Interviewer: Our starting design is an 85-residue minibinder: QNYREITPELRAALLKDIDEFLDQVDGLSENEKNMFRDIAISFYAEPGDGSDEEAEDLRDQLKPLSEDDQERGVKFLFKLRRKYQ

Its target is an HTH tetR-type domain-containing protein: MSTSESTAERLIESTRELLWERGYVGTSPKAILERSGAGQGSMYHHFKGKPDLALAAIRRTAEQMRATAEGVLRGPGTPYERIEAYLLRERDVLRGCPVGRLTMDPDVVASDELRAPVDETLDAIRELIAGIVEEGKEQGQFASRLDGEEIAAAILATVQGGYVLARASGSPTAFDAGVRGLLSLLAPR

How does the binder sit?

Designer: Its second helix lies against target Tyr44 and the loop leading to Lys50. Its N-terminal region reaches target Val25, Pro106 and Asp107, while its third helix meets target Lys30 and Gln40. All structures and binding effects here are computed rather than measured.

Interviewer: In which direction does the replacement Y84H push binding?

Designer: Nowhere much; predicted binding stays put. Neither tyrosine nor histidine steadily touches the target from this spot in the binder's fourth helix. Binder Pro64 picks up contact with target Gln40, but the starting design remains the incumbent.

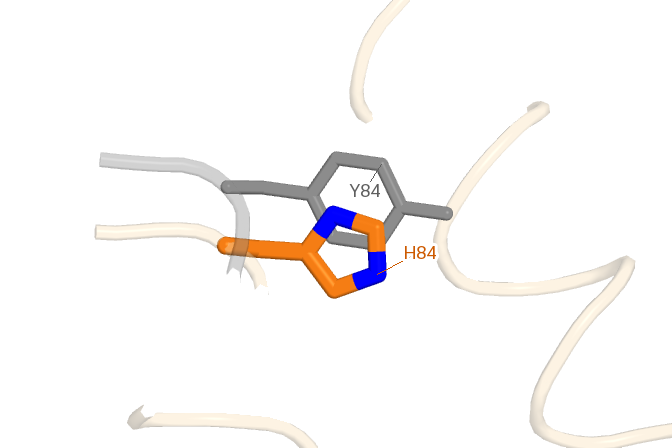
Y84H, with the old side chain gray and the new one orange; target residues, blue in close-ups, are too distant to appear here. The close-ups each come from a single predicted structure, whose polar contacts are dashed; only those that persist from model to model count as bonds in the text.

Interviewer: Is the binder worse after D57Y?

Designer: Yes, it is predicted to bind far worse. Binder Asp57, in the third helix, forms a salt bridge with target Lys30. With tyrosine, the candidate has no reliable placement on the target. Losing the charge pair is a plausible cause, though added bulk may also matter.

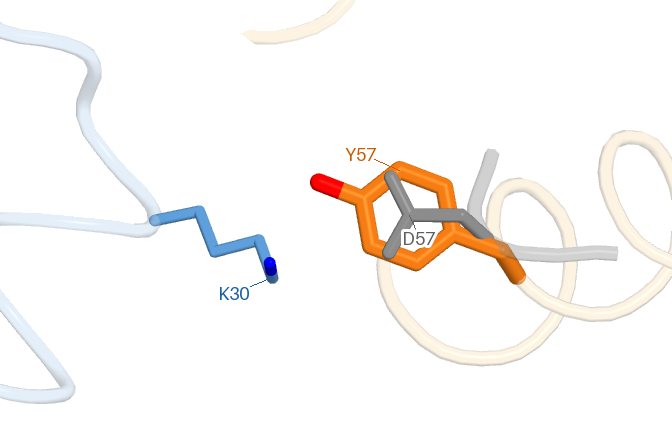
D57Y beside target Lys30.

Interviewer: Would you call the binder stronger or weaker with P64F?

Designer: Neither; the prediction is comparable. Binder Pro64 sits in a loop without steady target contact, and phenylalanine only grazes target Gln40. The ring seems to find little to cover, so proline stays.

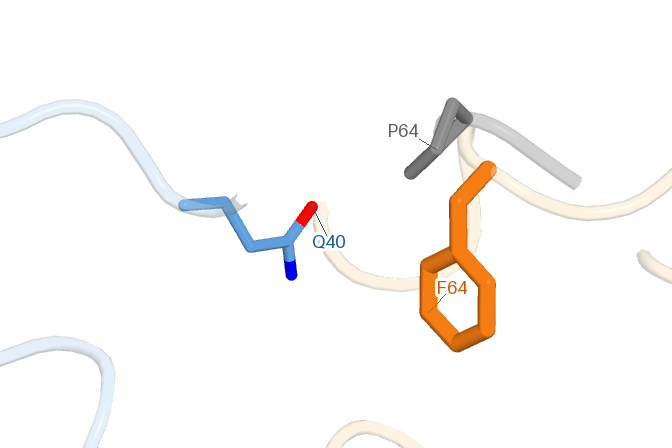
P64F near target Gln40.

Interviewer: Which way does E5F move binding?

Designer: Upward, in the prediction, making this candidate the incumbent. Both side chains rest against target Pro106 from the binder's N-terminal loop, but an aromatic face probably suits that nonpolar ring better than charged glutamate does. Binder Pro64 also gains contact with target Gln40.

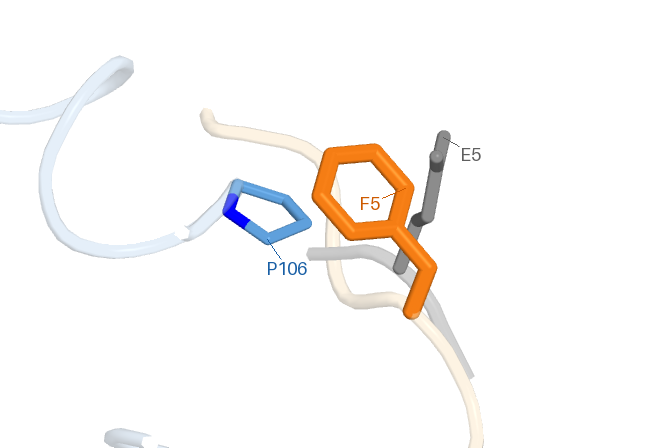
E5F beside target Pro106.

Interviewer: Does S42D leave the binder worse than that incumbent?

Designer: Yes, its modelled binding is worse. Binder Ser42, in the second helix, just brushes target Ser28 and Pro29. Aspartate presses against that proline, and binder Pro64 loses target Gln40. Putting a charge against a nonpolar ring may cost hydration with little in return. Serine stays.

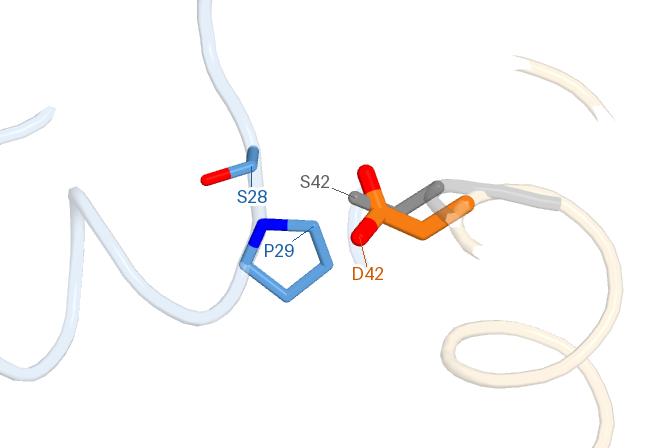
S42D with target Ser28 and Pro29.

Interviewer: Would M35W make a stronger or weaker binder?

Designer: Stronger, by prediction. In the incumbent's second helix, Met35 leans on target Tyr44. Tryptophan keeps that contact, reaches target Pro29, Met43, Gly49, Lys50 and Leu53, and hydrogen-bonds to the backbone of target Phe47. Its broad ring appears to fill a pocket, with the ring NH supplying a donor that methionine lacks.

The binder also shifts. Its Asn31 trades packing against target Tyr44 for Lys48, its Glu32 meets target Tyr44, and its Ile39 takes over from its Asp38 against target Pro29. Binder Pro8 leaves target Ala110. M35W joins E5F in the incumbent.

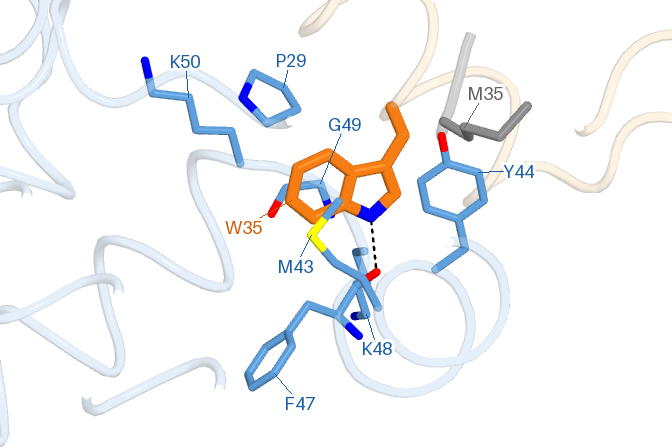
M35W among target Pro29, Met43, Tyr44, Phe47, Lys48, Gly49 and Lys50.

Interviewer: Where does K63G send binding?

Designer: Downward, as modelled, so lysine stays. Either residue in this binder loop only skims target Gln40, so the local contacts don't explain it. Elsewhere, binder Phe5 loses its packing against target Pro106, and binder Gln61 its backbone hydrogen bond to target Gln40. Glycine's flexibility might loosen the arrangement.

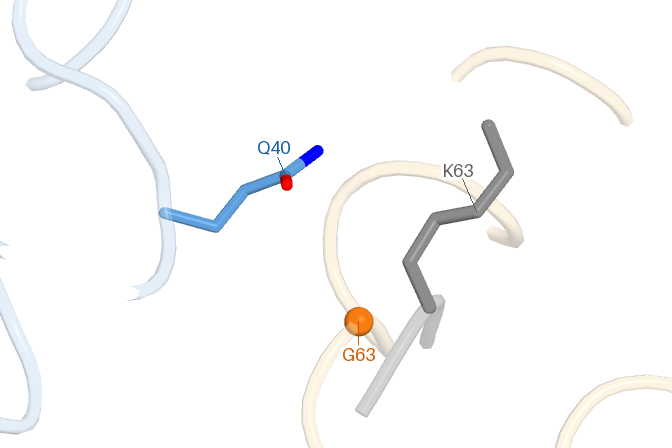
K63G near target Gln40.

Interviewer: Is the N31M candidate a worse binder than the incumbent?

Designer: No, it is expected to bind about the same. Binder Asn31, in the second helix, hydrogen-bonds to the backbone of target Tyr44 and touches target Lys48. Methionine gives up that bond but lies against target Phe47 and Lys48. Binder Arg11 and Trp35 gain packing, while binder Asp60 loses a backbone hydrogen bond to target Gln40. The changes seem to cancel, and asparagine stays.

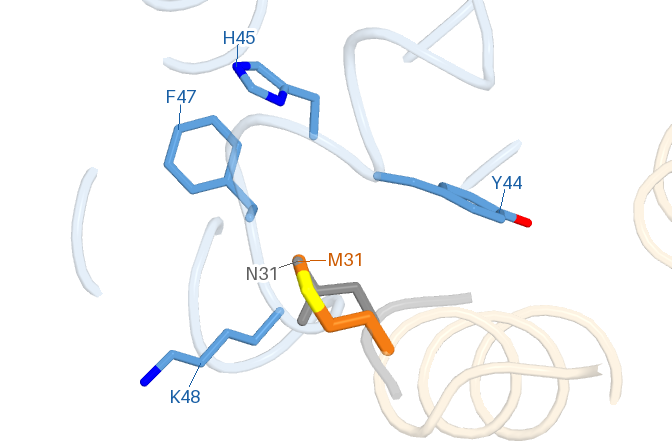
N31M with target Tyr44, His45, Phe47 and Lys48.

Interviewer: With D38V, is the result stronger or weaker?

Designer: Far weaker, the prediction says. Binder Asp38, in the second helix, rests against target Lys50 and hydrogen-bonds to its backbone. Valine's side chain cannot make that bond, which may be why no dependable binding arrangement emerges.

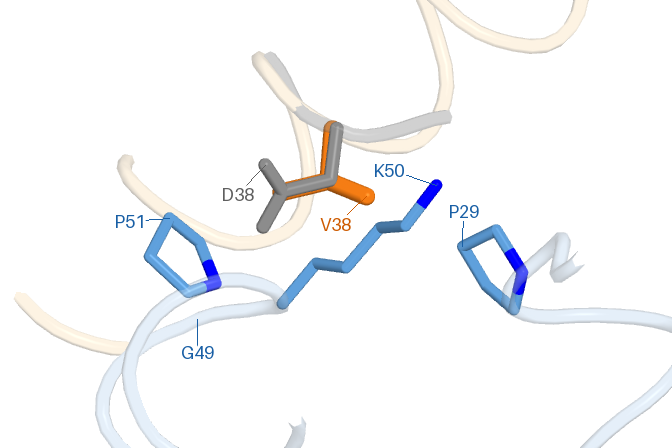
D38V with target Pro29, Gly49, Lys50 and Pro51.

Interviewer: In which direction does N31D push binding?

Designer: Steeply downward, as computed. Aspartate touches target Tyr44 but loses asparagine's bond to that backbone and its contact with target Lys48. The binder's third helix also loses packing against target Lys30 and a hydrogen bond to target Gln40. Since methionine drops the Tyr44 bond without harm, the likelier problem is the negative charge, perhaps facing a backbone carbonyl.

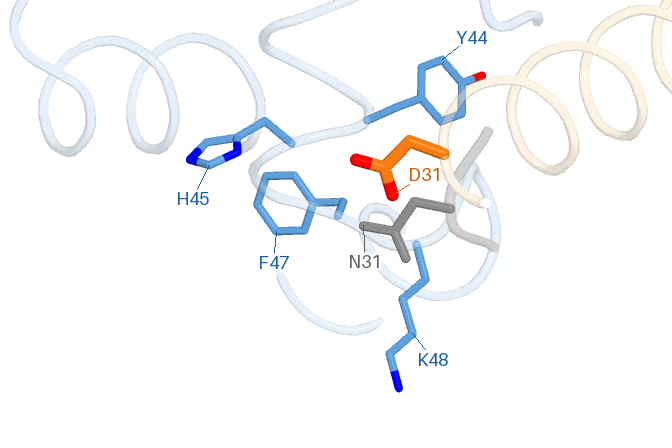
N31D with target Tyr44, His45, Phe47 and Lys48.

Interviewer: Does the binder fare worse with D38H?

Designer: Yes, predicted binding is far worse. Aspartate's hold on target Lys50 gives way to a complex that cannot be placed with confidence. Histidine can form hydrogen bonds, so polarity alone seems insufficient; aspartate's size or charge probably matters.

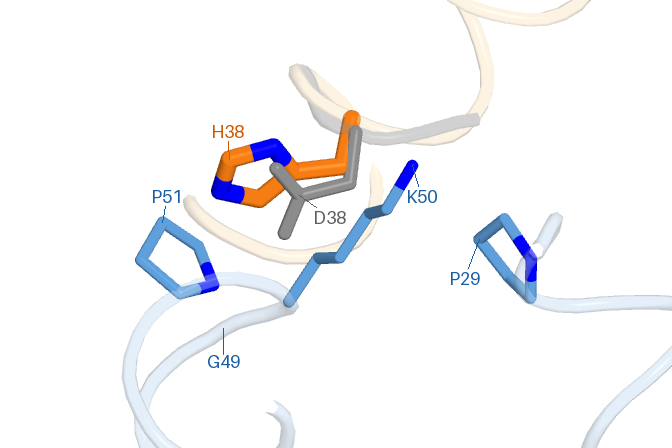
D38H with target Pro29, Gly49, Lys50 and Pro51.

Interviewer: Would you expect a stronger or weaker binder from A45R?

Designer: Stronger, according to the prediction. Binder Ala45, in the second helix, hardly reaches target Val25. Arginine lies against that valine and forms a salt bridge with target Asp107, a likely good use of its long stem and positive tip. That apparently outweighs losing binder Phe5's packing against target Pro106, and the contacts of binder Ser42 and Glu46 with target Ser28. The incumbent becomes E5F+M35W+A45R.

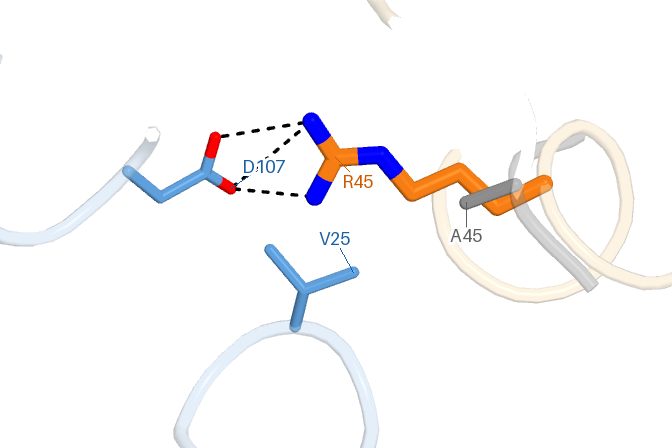
A45R with target Val25 and Asp107.

Interviewer: Which way does W35I take binding?

Designer: Sharply downward, in the model. Isoleucine touches only target Gln40 and Tyr44, giving up tryptophan's broad packing and its bond to the target Phe47 backbone. The binder shifts, and its Asn31 loses the bond to target Tyr44. Some new packing appears elsewhere, but the incumbent stands. As with methionine, being hydrophobic seems no substitute for tryptophan's shape and donor.

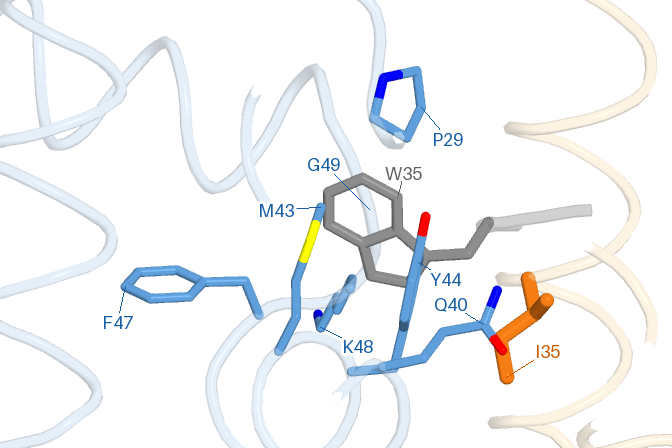
W35I among target Pro29, Gln40, Met43, Tyr44, Phe47, Lys48 and Gly49.

Interviewer: Is the binder any worse after F5W?

Designer: No, computed binding is about the same. Binder Phe5 now only brushes target Pro106. Tryptophan restores fuller contact without a clear benefit, suggesting that this loop contributes little in the current arrangement. Phenylalanine stays.

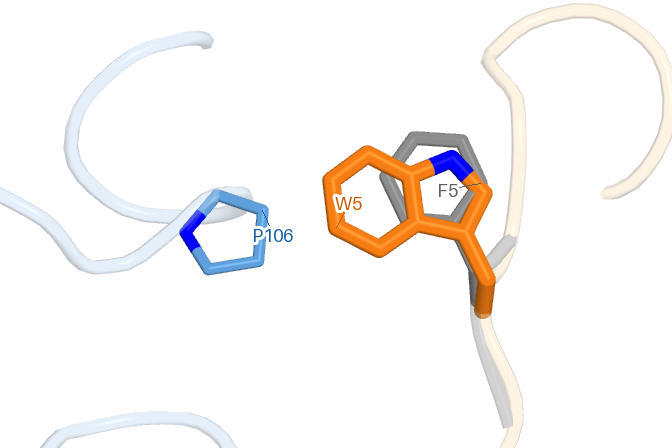
F5W beside target Pro106.

Interviewer: Would D38L give a stronger or weaker binder?

Designer: A far weaker one, by prediction. Leucine resembles aspartate in shape, but its side chain cannot hydrogen-bond to the target Lys50 backbone, and the candidate finds no convincing fit. Together with valine and histidine, that points to a need for the carboxylate itself.

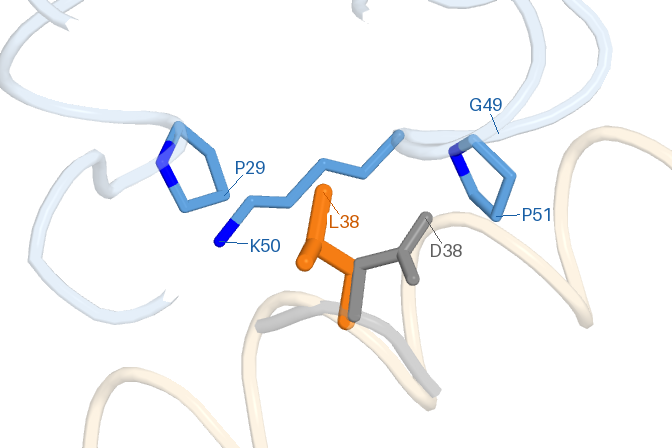
D38L with target Pro29, Gly49, Lys50 and Pro51.

Interviewer: Which design comes out best overall?

Designer: E5F+M35W+A45R, which has a confidently modelled interface and is predicted to bind far better than the start. Its sequence is: QNYRFITPELRAALLKDIDEFLDQVDGLSENEKNWFRDIAISFYREPGDGSDEEAEDLRDQLKPLSEDDQERGVKFLFKLRRKYQ

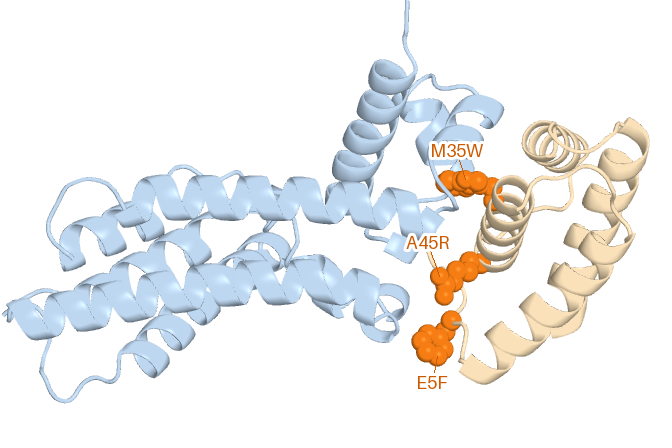
The final complex, with the target pale blue, the binder pale orange and the E5F+M35W+A45R side chains as orange spheres.

Interviewer: What does this target want from a binder?

Designer: The predictions favor an interface centred on the binder's second helix. There, Trp35 supplies a large ring and a hydrogen-bond donor beside target Tyr44 and Phe47, Asp38 offers a compact carboxylate to the target Lys50 backbone, and Arg45 extends a positive side chain past target Val25 to Asp107. Binder position 31 accepts neutral asparagine or methionine.

Around that helix, they favor binder Asp57 opposite target Lys30 and, less decisively, an aromatic ring at binder position 5 near target Pro106. Binder Tyr3 also meets target Val25, and binder Arg11 pairs with target Asp107, though no replacement tests either.

They disfavor negative charge at binder positions 31 and 42, glycine at 63, smaller aliphatic side chains at 35, and giving up the aspartate at 38 or 57.